# Designing an antibody Fv against LYR motif-containing protein 9

The target is LYR motif-containing protein 9.

Target sequence: MVPIVGLIAKSAVNTPRLLYRYLFRCCDRLPEDAKGHYKHHVRQGFNSHEDETDPERIQQIIKKALEDADWILNKYKVETSS

Starting Fv, numbered sequentially along each chain: VH: QVQLQQPGAELVKPGASVKLSCKASGYTFTDFSMHWVKQRPGRGLEWIGRINTITGIAKYNEKFKSKATLTVDKPSSTAYMQLSSLTSEDSAVYYCARIPYYGVGGDDYWGQGTTVTVSS VL: QAVVTQESALTTSPGETVTLTCRSSTGGVAAGNEYNWVQEKPDHLFTGLIGGTDDRMPGVPARFSGSLIGNKAALTITGAQTEDEAIYFCALYYGGILVFGGGTKLTVL

Predicted structure:
């Protein structure tokens, strides 16, 4: 199943920019006491990879981040609306 | 509260160097790169460059590559810009700014600016 | 090297809707281009208004909005107020590079 977060389908997330937007919208769906923690991790991940230029490595990073996001959303039993 | 603290003014002589500081507080310093911007009256804003606060690697506007050197000190959450071989063209207000990656998920914050006056 | 172009000046009246525009020489709405908007008030007071083309910064009044209109970025002030008289800079952000426009002086009469 391909969840849709905001205006971006998960299957369409194939660039760092789309990943950043997607992950932040995922974080906004978490309980209030978890939002800050995971937004921090997203920012750290993007800052640590800011200068990566190898296309294959970039796609590997995106794939891993999307898998991690799925795990986190399932852990918190995220609701599908509101 | 997010703050970027800069000294208000620096008076320097032509040919000298100056090192401008930008102390960040109220957020995790390594979450964002730090940008530096030059403003002269009537000239608008010029982007000087940015420095990655995790790696210490900087990216520069080509115009400023031989003028500016960006560094960070992670323990003090402080970014620095050194300006070398100062001339009257370097008299300006210099800002540090925190700008989120790709423009989403965060807030812009600007320091109050440091006025550099090159005279002599 | 990209050049970002803005109107040099615009005049509006309190309560009117005004739109400032921003165009990149390398193409308007190309993927990966993001536009930020920054307000400068007297004595070098800079306030970030819009990031990521359409994301309003916290604490920025709701009358400010960002969008894309055709091949340009736009800052719209719905119901302009006298305190909105300022210089507005557009900045193109892509690939870790930031390019400022020349700024638009907005007069509110």
């Amino acid at each position: 199943m391909v969840p849709i977060v905001g205006l971006i389908a998960k299957s369409a997330v194939n660039t760092p920019r789309l990943l950043y937007r997607y992950l932040f919208r995922c974080c906004d769906r978490l309980p209030e006491d978890a939002k800050g923690h995971y937004k921090h991790h997203v920012r750290q991940g993007f800052n640590s990879h800011e200068d990566e230029t190898d296309p294959e490595r970039i796609q590997q990073i995106i794939k891993k981040a999307l898998e991690d996001a799925d795990w986190i959303l399932n852990k918190y039993k995220v609701e599908t609306s509101s | 509260q997010v703050q970027l603290q800069q000294p208000g003014a620096e008076l320097v002589k032509p040919g000298a160097s100056v090192k401008l500081s930008c102390k960040a507080s109220g957020y995790t310093f390594t979450d964002f790169s730090m940008h530096w911007v030059k403003q002269r009256p009537g000239r608008g804003l010029e982007w000087i460059g940015r420095i990655n606060t995790i790696t210490g690697i900087a990216k520069y506007n080509e115009k400023f590559k031989s003028k500016a050197t960006l560094t960070v000190d992670k323990p003090s959450s402080t970014a620095y810009m050194q300006l070398s071989s100062l001339t009257s063209e370097d008299s300006a207000v210099y800002y540090c700014a925190r700008i989120p990656y790709y423009g989403v998920g965060g807030d812009d914050y600007w320091g109050q600016g440091t006025t550099v006056t090159v005279s002599s | 090297q990209a050049v970002v172009t803005q109107e040099s000046a615009l005049t509006t009246s309190p309560g009117e809707t005004v739109t400032l525009t921003c165009r990149s020489s390398t193409g308007g709405v190309a993927a990966g281009n993001e536009y930020n908007w920054v307000q400068e008030k007297p004595d070098h007071l800079f306030t970030g208004l819009i990031g990521g083309t359409d994301d309003r910064m916290p604490g920025v009044p709701a009358r400010f909005s960002g969008s894309l209109i055709g091949n340009k970025a736009a800052l719209t002030i719905t119901g302009a107020q006298t305190e909105d008289e300022a210089i507005y800079f557009c900045a193109l952000y892509y690939g870790g590079i930031l390019v400022f426009g020349g700024g638009t002086k907005l007069t509110v009469l």

All structures here are predictions, and every effect on binding is computed from them rather than measured.

## The heavy-chain loops and the target helices

The first candidate is VH N52K + VL Y93P. VH N52 hydrogen-bonds to target N47 and E50, while VL Y93 only grazes E50. Computed binding goes down, and the starting Fv remains the working design. No reliable pose emerges, but lysine probably cannot reproduce the short amide's hydrogen bonds.

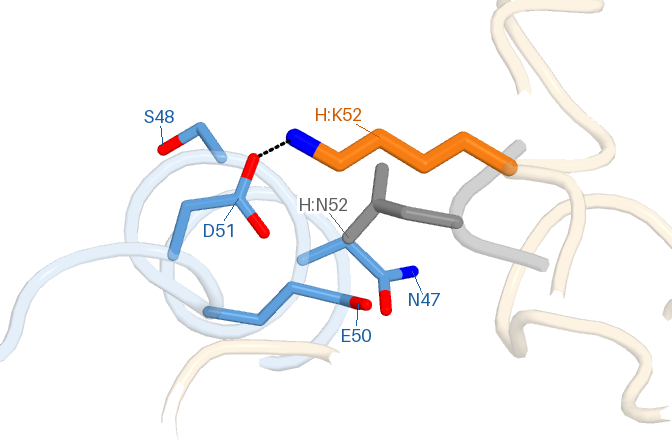
VH N52K near target N47, S48, E50 and D51, with the old side chain gray, the new one orange and target residues blue. The close-ups each come from a single predicted structure, whose polar contacts are dashed; a bond that most other predictions lack is treated as absent in the text.

Next comes VH F32P + VH Y101M. VH F32 rests against target R43, and VH Y101 has no lasting contact. Computed binding goes down sharply, leaving the complex uncertain. Proline may both remove the ring's packing and distort CDR-H1.

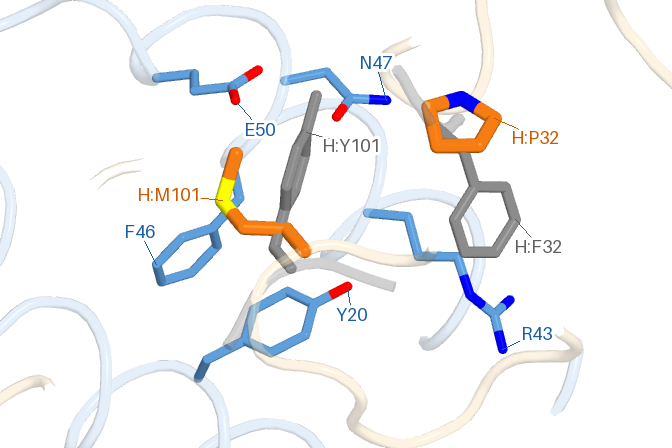
VH F32P + VH Y101M near target Y20, R43, F46, N47 and E50.

VH I54L + VH T55I + VH Y102M alters two loops. VH I54 lies against target N47 and S48, VH T55 has no regular partner, and VH Y102 covers P16, R17, Y20 and F46. Down goes computed binding, with no dependable pose. Methionine may fill that broad patch less well than an aromatic ring.

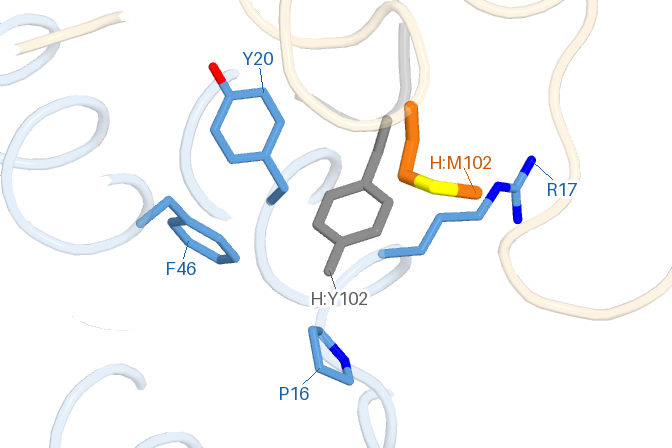
VH Y102M, overlaid on the earlier pose, with target P16, R17, Y20 and F46.

In VH P100F + VL G32R + VL G95Q, none of the old residues holds a steady target contact. Computed binding goes up, and this becomes the working design. VH F100 now packs against target Y20, and VH D31 adds packing with H40, while neither new VL residue finds a firm partner. Aromatic packing is a plausible reason, although the three swaps cannot be separated.

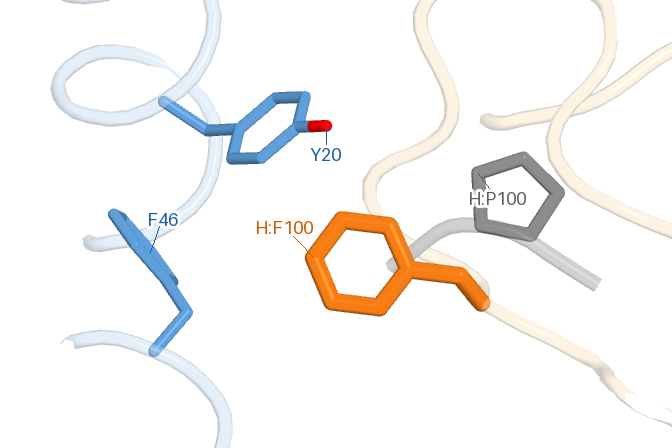
VH P100F beside target Y20 and F46.

## The charged contacts of VH and VL

Consider VH D31P + VH S33E + VL N33Y. VH D31 hydrogen-bonds to target H40 and packs against H40 and R43, VH S33 hydrogen-bonds to N47 and E50, and VL N33 has no stable contact. The result is a large drop in computed binding, without a trustworthy pose. Proline lacks aspartate's polar group, and glutamate may repel target E50.

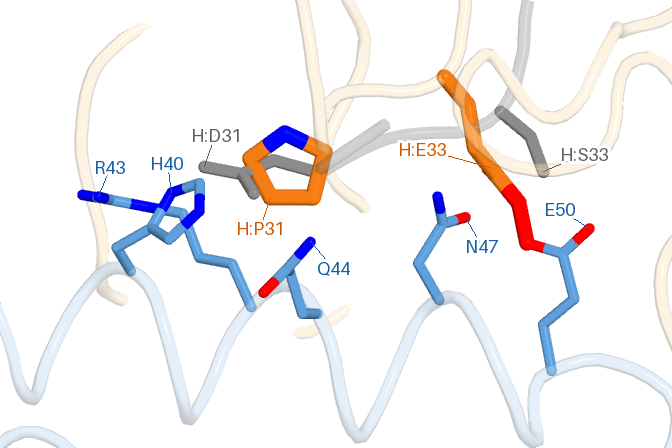
VH D31P + VH S33E near target H40, R43, Q44, N47 and E50.

VH D31R + VH R50V + VL D55E changes three charged residues. VH D31 sits at target H40 and R43, VH R50 forms salt bridges with E50 and D51, and VL D55 forms one with R21. Computed binding goes far down, and the pose is unresolved. Charge offers a likely explanation: arginine would approach target R43, and valine cannot pair with the target's acids.

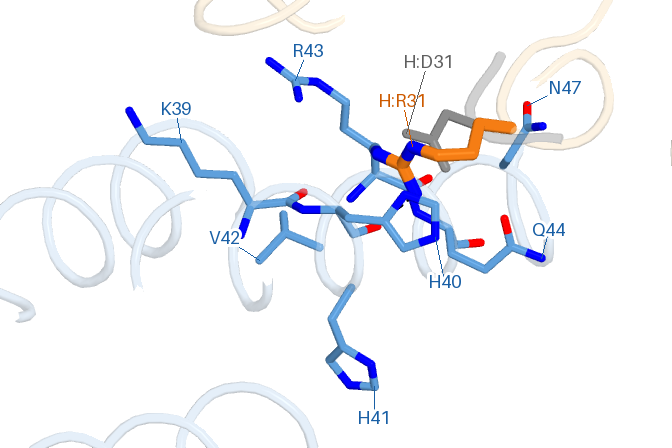
VH D31R among target residues K39 to Q44 and N47.

The pair VH R50E + VL D54E replaces the partner of target E50 and D51, along with an aspartate that bridges to R17 and R21. Again computed binding falls steeply, with no credible pose. The VL swap keeps its charge, so suspicion falls mainly on the VH swap, which would set an acid against two acids.

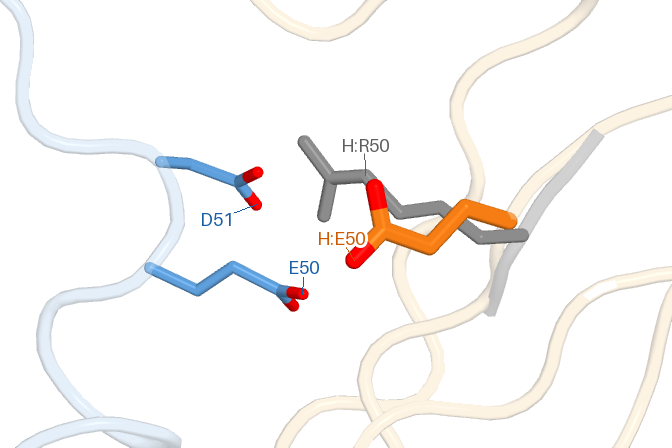
VH R50E, overlaid on the earlier pose, with target E50 and D51.

Now take VH D31Y + VH I54V + VL D55S. The old residues meet, respectively, target H40 and R43, N47 and S48, and R21. Computed binding goes down by a wide margin. The model cannot place the Fv reliably, but losing two negative charges that face basic residues may be responsible.

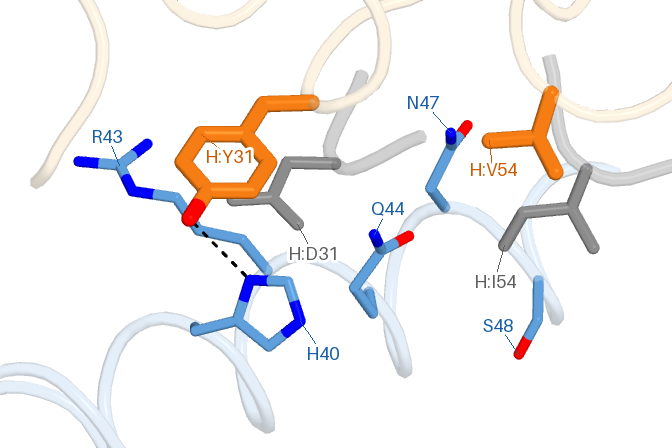
VH D31Y + VH I54V near target H40, R43, Q44, N47 and S48.

VH D31S + VH R50N + VH D107N substitutes neutral polar side chains. VH D31 engages target H40 and R43, VH R50 pairs with E50 and D51, and VH D107 has no consistent contact. A heavy loss of computed binding follows, and the pose stays in doubt. Polarity alone seems a poor substitute for charge at one or more of these positions.

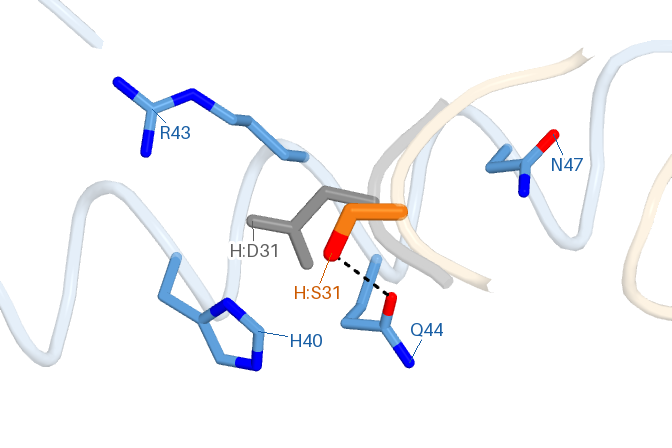
VH D31S near target H40, R43, Q44 and N47.

## The light-chain edge and CDR-H1 and H2

VL N33Q + VL G96L changes two residues without lasting target contacts. Computed binding goes up, and both swaps join the working design. VL L96 packs against D51 and T53 in the target's loop, while VL Q33 remains unengaged. VH T30 and VH D31 gain hydrogen bonds to target Q44, though VH D31 loses its H40 packing. Leucine probably helps by reaching a surface that glycine could not.

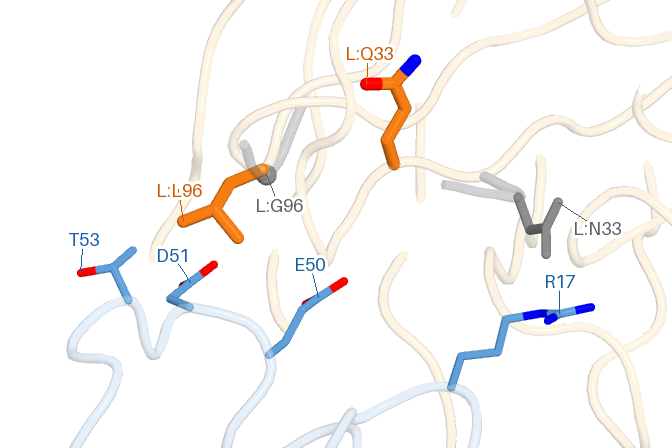
VL G96L + VL N33Q near target R17, E50, D51 and T53.

In VH T53I + VH I54S + VL R32Y, the old VH T53 hydrogen-bonds to target N47, VH I54 packs against N47 and S48, and VL R32 brushes P16. Computed binding goes down. VL Y32 does settle against target T15, P16 and I58, but VH I53 loses steady contact, VH S54 only skims N47, and VH T30 loses its bonds to Q44. The new edge packing apparently cannot make up for a looser hold on the helix.

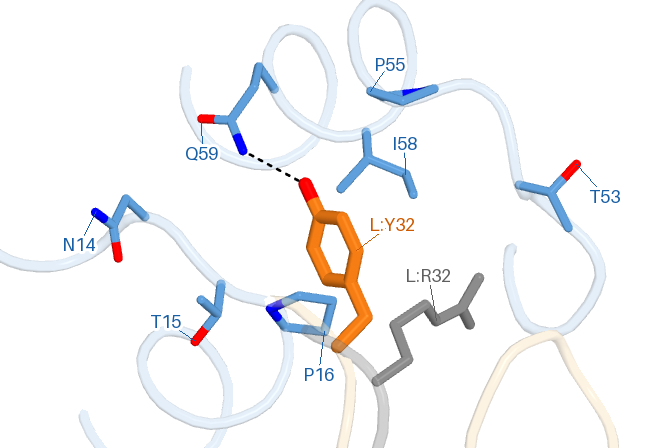
VL R32Y near target N14, T15, P16, T53, P55, I58 and Q59.

VH F32L + VH T53D + VL R32S replaces the ring on target R43, a hydrogen-bond partner of N47 and a faint contact with P16. Computed binding goes down steeply. VH D53 still bonds to N47, but VH L32 leaves R43 and just grazes N47, and VL S32 has no steady partner. VH T30 and VH D31 each lose a bond to target Q44, and VH K59 loses its packing on D51. As with the earlier proline, removing the VH F32 ring may unsettle CDR-H1.

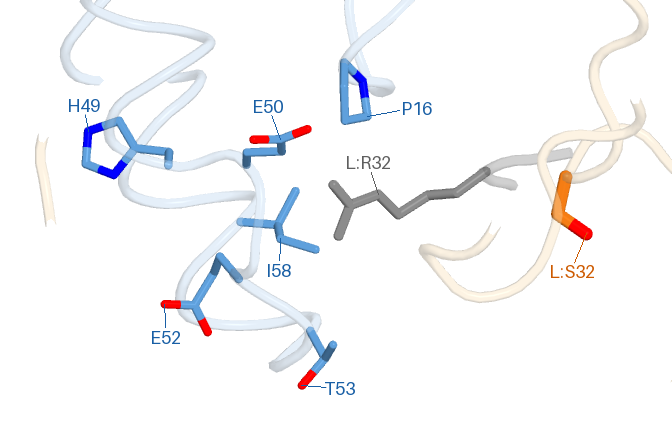
VL R32S near target P16, H49, E50, E52, T53 and I58.

With VH D31A + VH I54V, the aspartate being replaced bonds to target H40 and Q44 and packs against R43, and the isoleucine covers N47 and S48. The fall in computed binding is large. VH A31 only brushes R43, Q44 and N47, and VH V54 hardly reaches N47. VH S33 gains a backbone bond to N47, but VH T30 loses its bonds to Q44. Both smaller side chains seem to leave the helix poorly held.

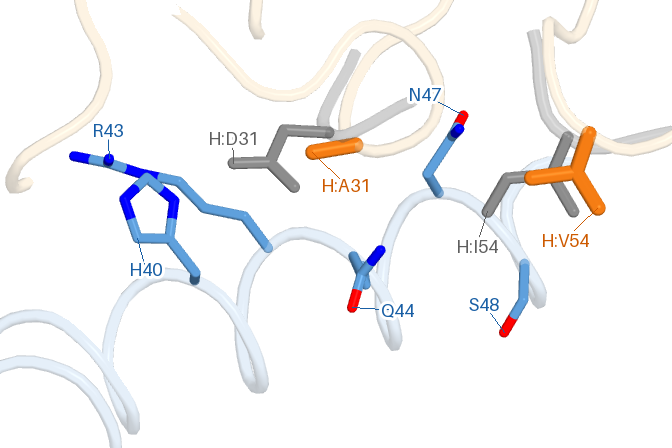
VH D31A + VH I54V near target H40, R43, Q44, N47 and S48.

## CDR-H3 and the neighbouring loops

The next candidate is VH Y101R + VH D108Q + VL E34D. In the working design, VH Y101 hydrogen-bonds to target E50, VH D108 has no regular contact, and VL E34 packs against R17 and forms a salt bridge with it. Computed binding goes up, so all three swaps are carried forward. Yet none of the new residues touches the target consistently, and the contacts do not explain the gain.

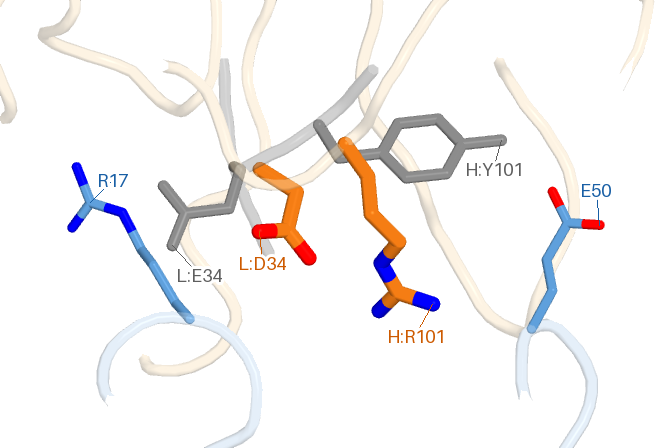
VL E34D + VH Y101R near target R17 and E50.

VH D31V + VH I54H + VH V104I changes all three heavy-chain loops. VH D31 contacts target H40, R43 and Q44, VH I54 packs against Q44, N47 and S48, and VH V104 lightly touches Y20. Computed binding goes down a long way, with no reliable pose. Valine cannot supply the aspartate's hydrogen bonds, and histidine may fit the helix less well than isoleucine.

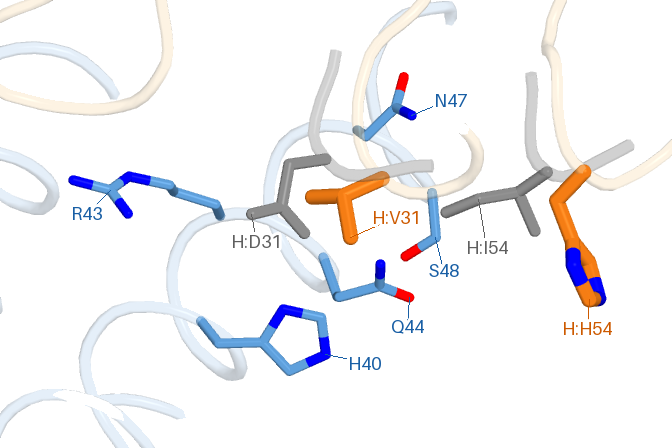
VH D31V + VH I54H, overlaid on the earlier pose, with target H40, R43, Q44, N47 and S48.

## The whole interface

The best design carries VH P100F + VH Y101R + VH D108Q + VL G32R + VL N33Q + VL E34D + VL G95Q + VL G96L. Its computed binding is far above that of the start, and its interface is predicted with moderate confidence.

Final sequence: VH: QVQLQQPGAELVKPGASVKLSCKASGYTFTDFSMHWVKQRPGRGLEWIGRINTITGIAKYNEKFKSKATLTVDKPSSTAYMQLSSLTSEDSAVYYCARIFRYGVGGDQYWGQGTTVTVSS VL: QAVVTQESALTTSPGETVTLTCRSSTGGVAARQDYNWVQEKPDHLFTGLIGGTDDRMPGVPARFSGSLIGNKAALTITGAQTEDEAIYFCALYYQLILVFGGGTKLTVL

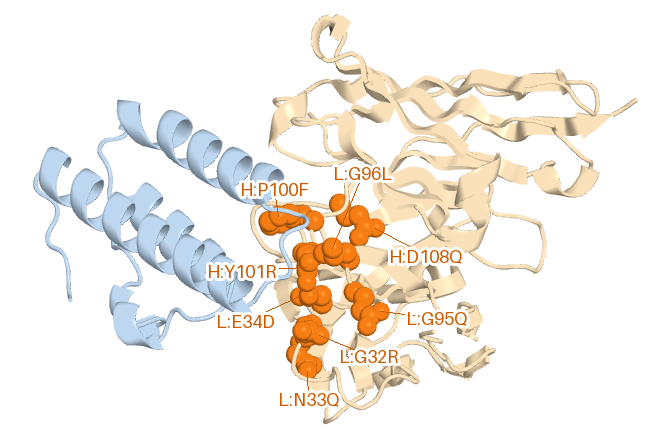
The final complex, with the target pale blue, the Fv pale orange and side chains that differ from the start as orange spheres.

The predictions favor short polar side chains along the target helix running from H40 to S48. VH T30 and VH D31 serve Q44, VH D31 also bonds to H40, and VH N52 and VH T53 serve N47. Around them, the ring of VH F32 rests on R43 and the aliphatic VH I54 covers Q44, N47 and S48.

The target's acidic loop suits a positive charge at VH R50, facing E50 and D51, with a small hydrogen-bond donor at VH S33 and leucine at VL 96 against D51 and T53. The other helix suits aromatics, with VH F100 on Y20 and VH Y102 on P16, R17 and nearby F46, while the acidic VL D54 and VL D55 pair with R21.

The predictions argue against replacing VH D31, VH F32, VH R50 or VH I54, and against placing an acid opposite target E50. Every candidate that does so loses computed binding, although always with accompanying swaps that may share the blame. They favor keeping this core intact and adding packing from positions that previously had no steady contact.